An aspartate on a loop of a bacterial 3-hydroxyacyl-ACP dehydratase marks the site we study here, where the heavy and light chains of an antibody Fv meet around its negative charge. All structures and binding outcomes below are computed estimates, and none has been measured.

Target sequence: MSLVNKQITDLVKNNLEYHDKTLCTKIKFDKSFVGFSGHFPDNPVLPGVIMIKVMTVMYELFKEKKYRLAQIKQAKFIEPILNDAIVNFFITINSENDNIILQGKILKSEKIVSKISLVLQEKLL

Starting antibody: VH: QVQLQQSGAELVRPGASVTLSCKASGYTDTSYSIHWVKQTPVHGLEWIGTIEPIIDTIAYNQKFKGKAILTAGKSSSTAYMELRSLTSEDSAVYYCTGQASPLVYWGQGTLVTVSA VL: DVVMTQTPLSLPVSLGDQASISCRSSQSVYKKVLGSLLHWYLQKPGQSPNLLIYKASNRFSGVPDRFSGSGSGTDFTLKISRVEAEDLGVYFCSQSLHSPRTFGGGTKLEIK

This is the structural model for those sequences.
């Protein structure tokens, strides 16, 4: 497991909650998080691929199974997420045939800062 | 101190519709979900569904899909539940509740009586 | 739907007695990352339900330490070490892991 994947898994576990087809977690990404890009060294910006990985890890921990990303149906990055921001991830879970649909809304200070929709499929062993 | 204040008792005829309201106050974190729960002597407590206005998420117990319609007014901090095509089986006390995975806050309940 | 079965349905007690209420779920309500999503509520006469215990064993804020919850998987117990008059009412267990969330049928704690 890569260092970034291990850090994401640990961060997600700390506050993972579930209610009524919605998973949520609260994460603070400090400057030590290895997933920050190097393009803004004084004010690191959380990459969109990290948000997608967080959503996937949330679902994998909940199901205790591994999934592959089959499709990104939507990815809107409305406002950048900087280091030390406290970020709430909400994913609503639906299934359609053998596809898992994750509808993600990422919040900072109760404002939606990203919307991401993913299609996942279970990995075969 | 979070409080959920529900609308008053309703006496309605079969076939009509009714809308119940639930006003939330006292939240210091404004991220909230409102759930609706039906209580009858025969079936006990039954979860109807939830609405999370900030993330625009609604989920229903399949048993109540089509019977109940959940909406919310974000600026008024009020959730609504419309019950459609009322029958005597819809006579119950209805609670609104909040927040997430345990239901922490409960309104006082609204009695709905469906009578010919 | 996950069925929540409570026993007993009625529990007559004298004040000061120990009381024990059982809740059994038709499926496990446990996830490794979430714990046991099993909660206990008390509905006092003429009132709405109130949260007592969440995630099997955690007392909600303001709940006296005479209340304790235990159990795992499918079998859960609520205990009251010394029943007081304010403890009388109907106790419900509930699971929130499986959609739809469901409740037990209730246990009425009442004076003999």
């Amino acid at each position: 497991m890569s260092l970034v994947n291990k850090q994401i898994t640990d961060l997600v576990k700390n506050n993972l909650e579930y209610h009524d087809k919605t998973l949520c977690t609260k994460i603070k990404f400090d400057k030590s998080f290895v997933g920050f890009s190097g393009h803004f060294p004084d004010n690191p910006v959380l990459p969109g691929v990290i948000m997608i990985k967080v959503m996937t890890v949330m679902y994998e921990l909940f199901k205790e199974k591994k999934y592959r990303l089959a499709q990104i149906k939507q990815a809107k990055f409305i406002e950048p997420i900087l280091n030390d921001a406290i970020v709430n991830f909400f994913i609503t879970i639906n299934s359609e045939n053998d596809n898992i649909i994750l509808q993600g809304k990422i919040l900072k200070s109760e404002k939606i800062v990203s919307k991401i929709s993913l299609v996942l499929q279970e990995k075969l062993l | 101190q979070v409080q959920l204040q529900q609308s008053g008792a309703e006496l309605v005829r079969p076939g009509a519709s009714v809308t119940l309201s639930c006003k939330a106050s006292g939240y210091t974190d404004t991220s909230y979900s409102i759930h609706w729960v039906k209580q009858t002597p025969v079936h006990g407590l039954e979860w109807i569904g939830t609405i999370e206005p900030i993330i625009d998420t609604i989920a229903y117990n399949q048993k109540f899909k089509g019977k109940a319609i959940l909406t919310a007014g974000k600026s008024s901090s009020t959730a609504y539940m419309e019950l459609r095509s009322l029958t005597s089986e819809d006579s119950a006390v209805y609670y609104c509740t909040g927040q997430a995975s345990p239901l922490v806050y409960w309104g006082q309940g609204t009695l709905v009586t469906v009578s010919a | 739907d996950v069925v929540m079965t409570q026993t007993p349905l009625s529990l007559p007690v004298s004040l000061g007695d120990q009381a024990s209420i059982s809740c059994r779920s038709s499926q496990s309500v446990y996830k490794k990352v979430l714990g046991s999503l099993l909660h206990w509520y008390l509905q006092k006469p003429g009132q709405s339900p109130n949260l007592l215990i969440y995630k099997a064993s955690n007392r909600f804020s303001g709940v006296p330490d005479r209340f304790s919850g235990s159990g795992s998987g499918t079998d859960f117990t609520l205990k009251i070490s010394r029943v007081e008059a304010e403890d009388l009412g109907v106790y419900f267990c509930s699971q929130s892991l499986h959609s739809p969330r469901t409740f037990g049928g209730g246990t009425k704690l009442e004076i003999k």

Numbering runs sequentially along each chain. Antibody residues are labelled heavy or light, and unlabelled residues belong to the target. The aspartate, D20, forms a salt bridge with light R101 and rests against heavy W47 and heavy T50. Each step makes one or more swaps in the template, meaning the best design so far.

Step 1. Applied to the template, light L34Y is predicted to strongly disfavor binding. The leucine, in CDR-L1, nestles among L16, E17, Y18 and F62. With tyrosine, the antibody cannot be placed reliably, so we can only infer that the ring is too bulky for this spot. The leucine stays.

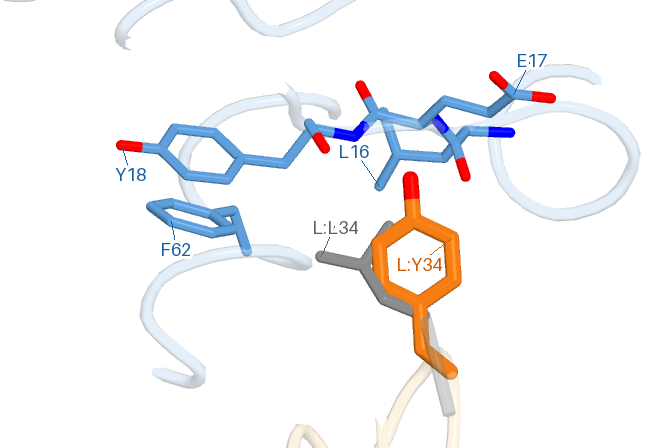
Light L34Y beside L16, E17, Y18 and F62, with the old side chain gray, the new one orange and target residues blue. The close-ups each come from a single predicted structure, whose polar contacts are dashed; the discussion ignores those that don't recur across predictions.

Step 2. With light L34M, the modelled antibody appears to bind less tightly. Methionine meets the same neighbors as leucine, so the contacts do not explain the loss. Perhaps a compact, branched side chain fits better than a long, flexible one. The template is unchanged.

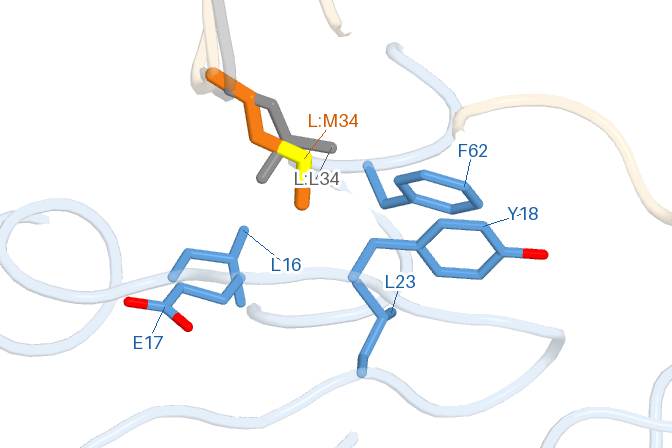
Light L34M among L16, E17, Y18 and F62.

Step 3. The predicted affinity for light S99T is essentially unaltered. This CDR-L3 serine lies against K21, while threonine only grazes Y18, D20 and K21. The extra methyl group seems to find nothing useful to cover, and the swap is not kept.

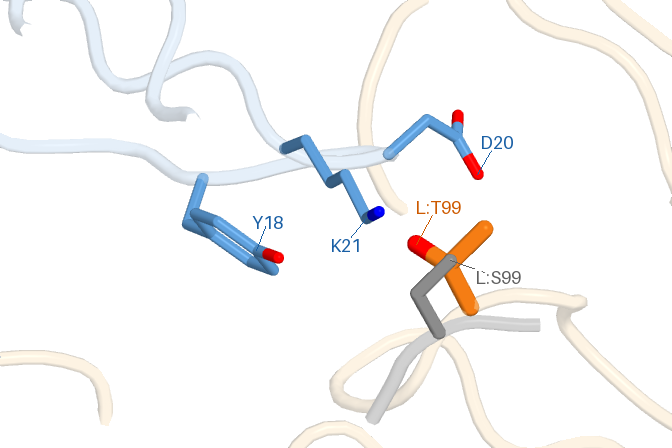
Light S99T near Y18, D20 and K21.

Step 4. Applied together, heavy D29Y, heavy I55R and light R101T are predicted to disfavor binding. The CDR-H1 tyrosine finds no lasting partner. In CDR-H2, arginine keeps the isoleucine's contacts with F90 and K105 but loses L107. The threonine trades the D20 salt bridge for a hydrogen bond to H19, although light S99 now hydrogen-bonds to D20. Lost packing and lost charge pairing are both plausible costs. None of the swaps carries forward.

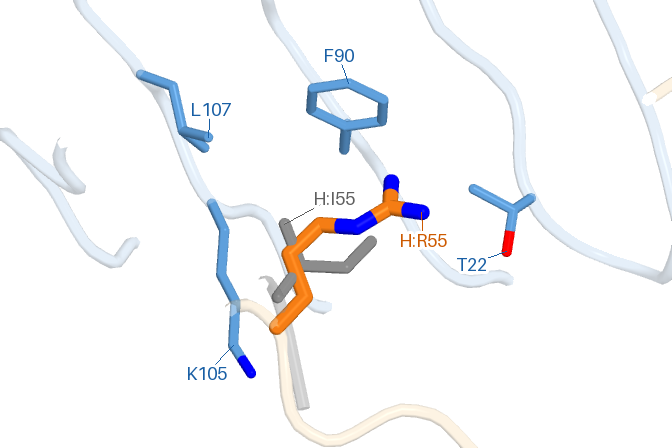
Heavy I55R beside T22, F90, K105 and L107.

Step 5. With heavy D56N, light L34K and light L37Y, the antibody is expected to bind far less tightly. In the template, heavy D56 just brushes K105, and light L37 brushes Y18. The variant has no dependable placement. Putting a charge beside L16 and F62 may be costly, but the lysine is not tested alone. The template stands.

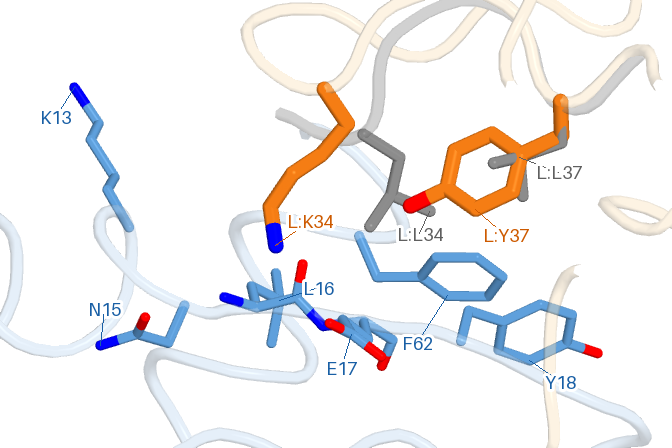
Light L34K and light L37Y laid onto the template's pose, near L16, E17, Y18 and F62.

Step 6. The predicted affinity for heavy T30V is improved. The CDR-H1 threonine hardly reaches E110, whereas valine settles against N88, L107 and S109. Replacing a hydroxyl with a methyl preserves the branched shape and probably suits the nonpolar L107 better. Light S99 loses its contact with K21, but the variant becomes the template.

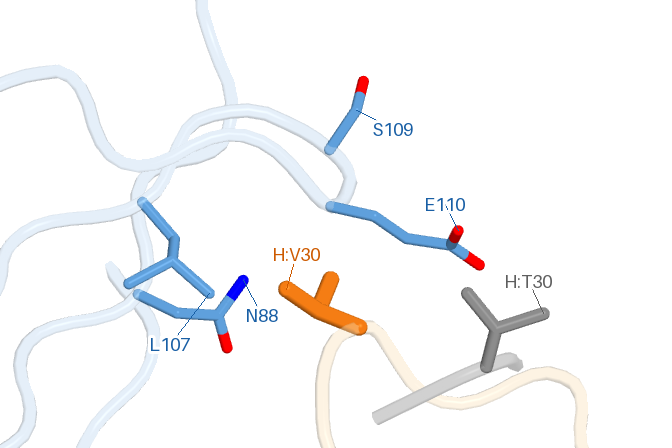
Heavy T30V near N88, L107, S109 and E110, with the old antibody laid onto the new pose.

Step 7. Applied to this template, heavy I55W, light V33F and light L34Y strongly disfavor binding in the prediction. Each puts an aromatic ring where an aliphatic side chain is already packed: heavy I55 against F90, K105 and L107, and the light pair around L16, L61 and F62. No trustworthy complex emerges. Crowding is a reasonable guess, consistent with step 1, and the swaps are dropped.

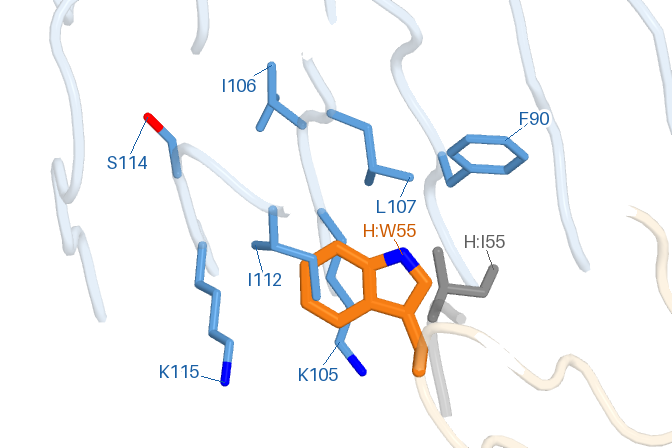
Heavy I55W laid onto the template's pose, beside F90, K105 and L107.

Step 8. With heavy V30T, heavy S31F and heavy I55F, the modelled antibody appears to bind much less tightly. Returning to threonine gives up the packing gained in step 6. Heavy F31 loses the serine's contact with F90, and heavy F55 holds F90 and K105 but not L107. Larger hydrophobic groups, then, need not make more contact. We keep the template.

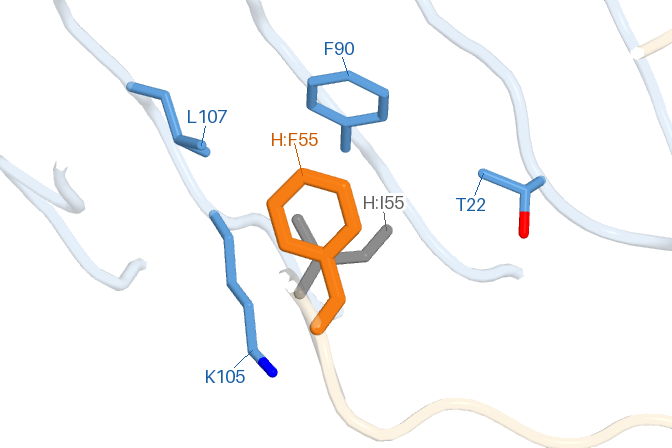
Heavy I55F with T22, F90, K105 and L107.

Step 9. The computed affinity for heavy S101K is compromised. In the template this CDR-H3 serine skims Y18 and H19, while lysine skims N15 and E17 without forming a salt bridge. Nearby, heavy A100 loses its packing against H19, though heavy T50 gains a hydrogen bond to D20. A charge with no firm partner may cost more than it returns. The swap is set aside.

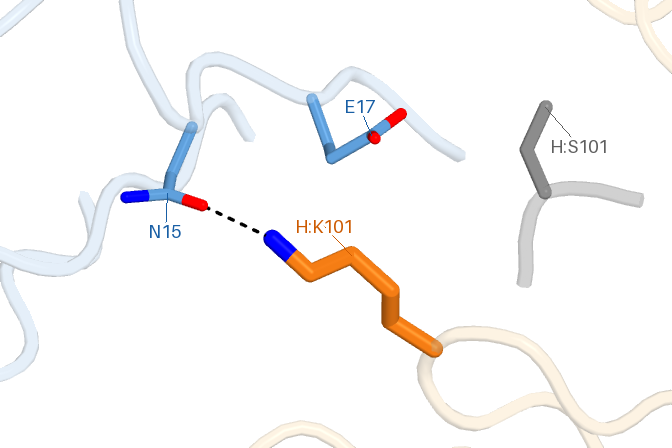
Heavy S101K near N15 and E17, with the old antibody laid onto the new pose.

Step 10. Applied to the template, heavy S33F, heavy T50G and heavy I55M are expected to strongly disfavor binding. Phenylalanine gains packing against H19 and T22, but glycine has no side chain to offer D20. Methionine loses both L107 and the backbone hydrogen bond to K105, and heavy V30 slips off L107 and S109. The losses apparently outweigh the gains, so nothing is kept.

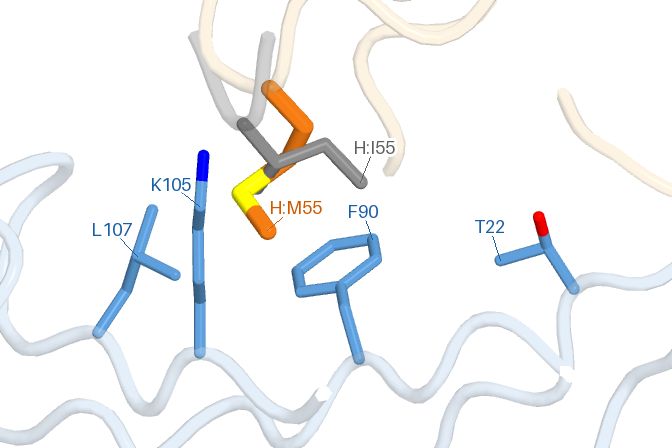
Heavy I55M beside T22, F90, K105 and L107.

Step 11. With heavy D56S, heavy S101D and light L34M, predicted binding is far weaker. Both heavy positions make only glancing contacts in the template, and the variant gives no reliable structure to inspect. The methionine is already unfavorable alone, and the new aspartate might add repulsion from E17. The template remains.

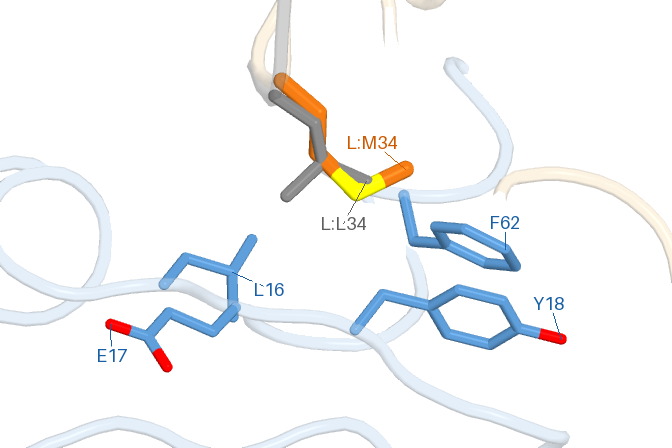
Light L34M laid onto the template's pose, among L16, E17, Y18 and F62.

Step 12. The predicted affinity for heavy I55L, light V33W and light L97A is compromised. Leucine preserves the isoleucine's contacts. Tryptophan keeps L61 but exchanges L16 for K13, and alanine falls short of F62. Light K31 also loses its hydrogen bond to the F62 backbone. This points toward the light swaps without isolating them, and all three are discarded.

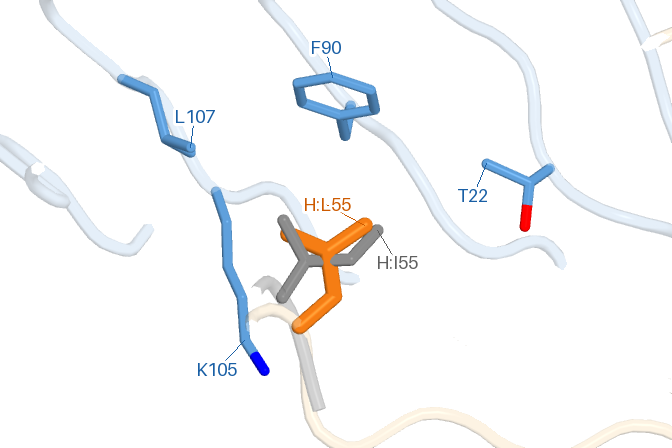
Heavy I55L with T22, F90, K105 and L107.

Step 13. Applied together, heavy I55R, heavy D56G and light S96Y are computed to strongly disfavor binding. Arginine gives up packing against K105 and L107, and glycine loses a faint touch on K105. The tyrosine, in CDR-L3, reaches H19 and hydrogen-bonds to D20, but D20 loses both heavy W47 and its salt bridge with light R101. A new hydrogen bond may be a poor trade for established partners. The template is retained.

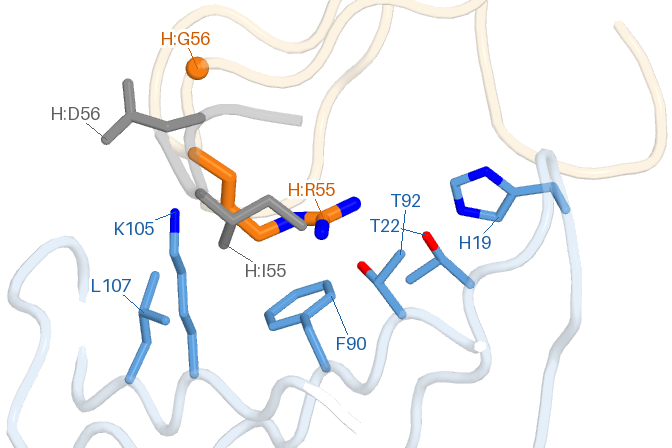
Heavy I55R and heavy D56G near F90, T92, K105 and L107.

Step 14. With heavy S31D, light S96D and light R101I, the antibody is predicted to bind far less tightly. The swaps remove the positive partner of D20 and put acids at positions that face F90 and Y18. No convincing arrangement is found, so repulsion near D20 is only an inference. These swaps are left behind.

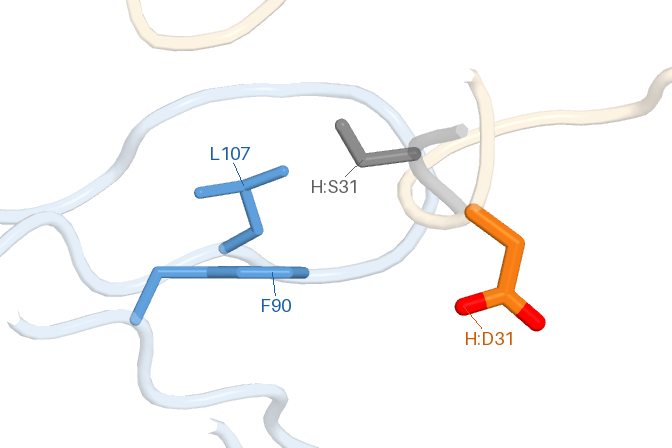
Heavy S31D laid onto the template's pose, beside F90 and L107.

Step 15. The predicted affinity for heavy E52I, heavy A100Q and heavy S101K is improved. Isoleucine exchanges the glutamate's hydrogen bond to H19 for packing against T22, and glutamine gives up the alanine's contact with H19. The lysine now forms a salt bridge with E17, despite lying near the positive K26. Heavy D29 mirrors it, pairing with K26 while near E17, and heavy V30 shifts from L107 and S109 toward E110. Since the lysine alone is unfavorable in step 9, its companions presumably change its setting or bring gains of their own. All three are kept.

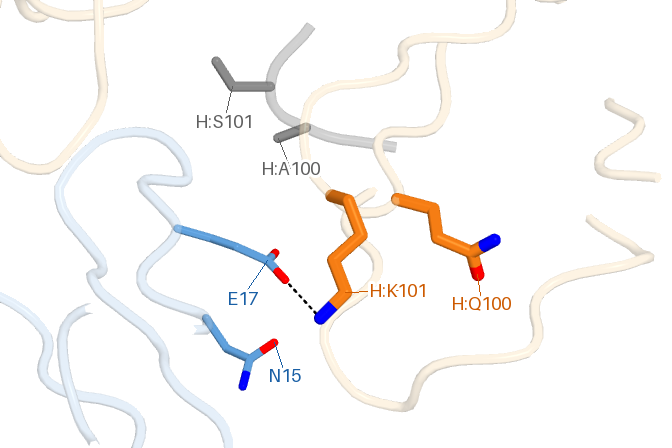
Heavy S101K and heavy A100Q near N15 and E17, with the old antibody laid onto the new pose.

The best design overall carries heavy T30V, heavy E52I, heavy A100Q and heavy S101K. It is predicted to bind far better than the start, with a confidently modelled interface.

Final antibody: VH: QVQLQQSGAELVRPGASVTLSCKASGYTDVSYSIHWVKQTPVHGLEWIGTIIPIIDTIAYNQKFKGKAILTAGKSSSTAYMELRSLTSEDSAVYYCTGQQKPLVYWGQGTLVTVSA VL: DVVMTQTPLSLPVSLGDQASISCRSSQSVYKKVLGSLLHWYLQKPGQSPNLLIYKASNRFSGVPDRFSGSGSGTDFTLKISRVEAEDLGVYFCSQSLHSPRTFGGGTKLEIK

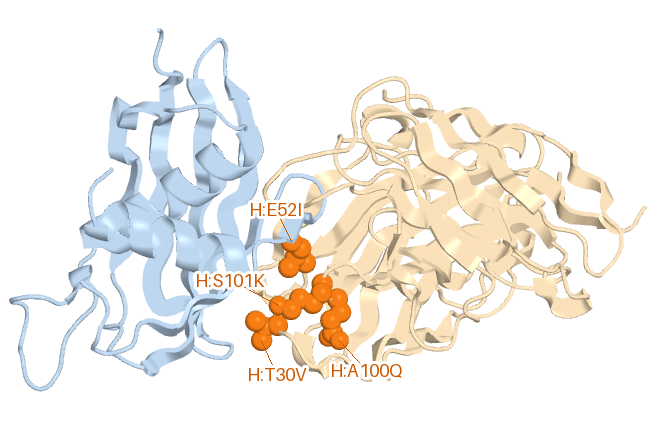
The whole final complex, with the target pale blue, the antibody pale orange and side chains that differ from the start as orange spheres.

What does this target want? At the center, the predictions favor a positive partner for D20, supplied by light R101, with heavy W47 and heavy T50 packed alongside. On one flank they favor branched aliphatic side chains, light V33, light L34 and light L97, over the patch formed by L16, L61 and F62. The evidence is most direct for light L34, where even methionine falls short.

On the other flank they favor valine over threonine at heavy position 30, near N88, and designs that keep heavy I55 against F90, K105 and L107. Heavy K101 can pair with E17, but is favored here only in the company of heavy I52 and heavy Q100. The predictions argue against aromatic rings at positions already well packed, charges on the hydrophobic patches, and combinations that strip D20 of its partners.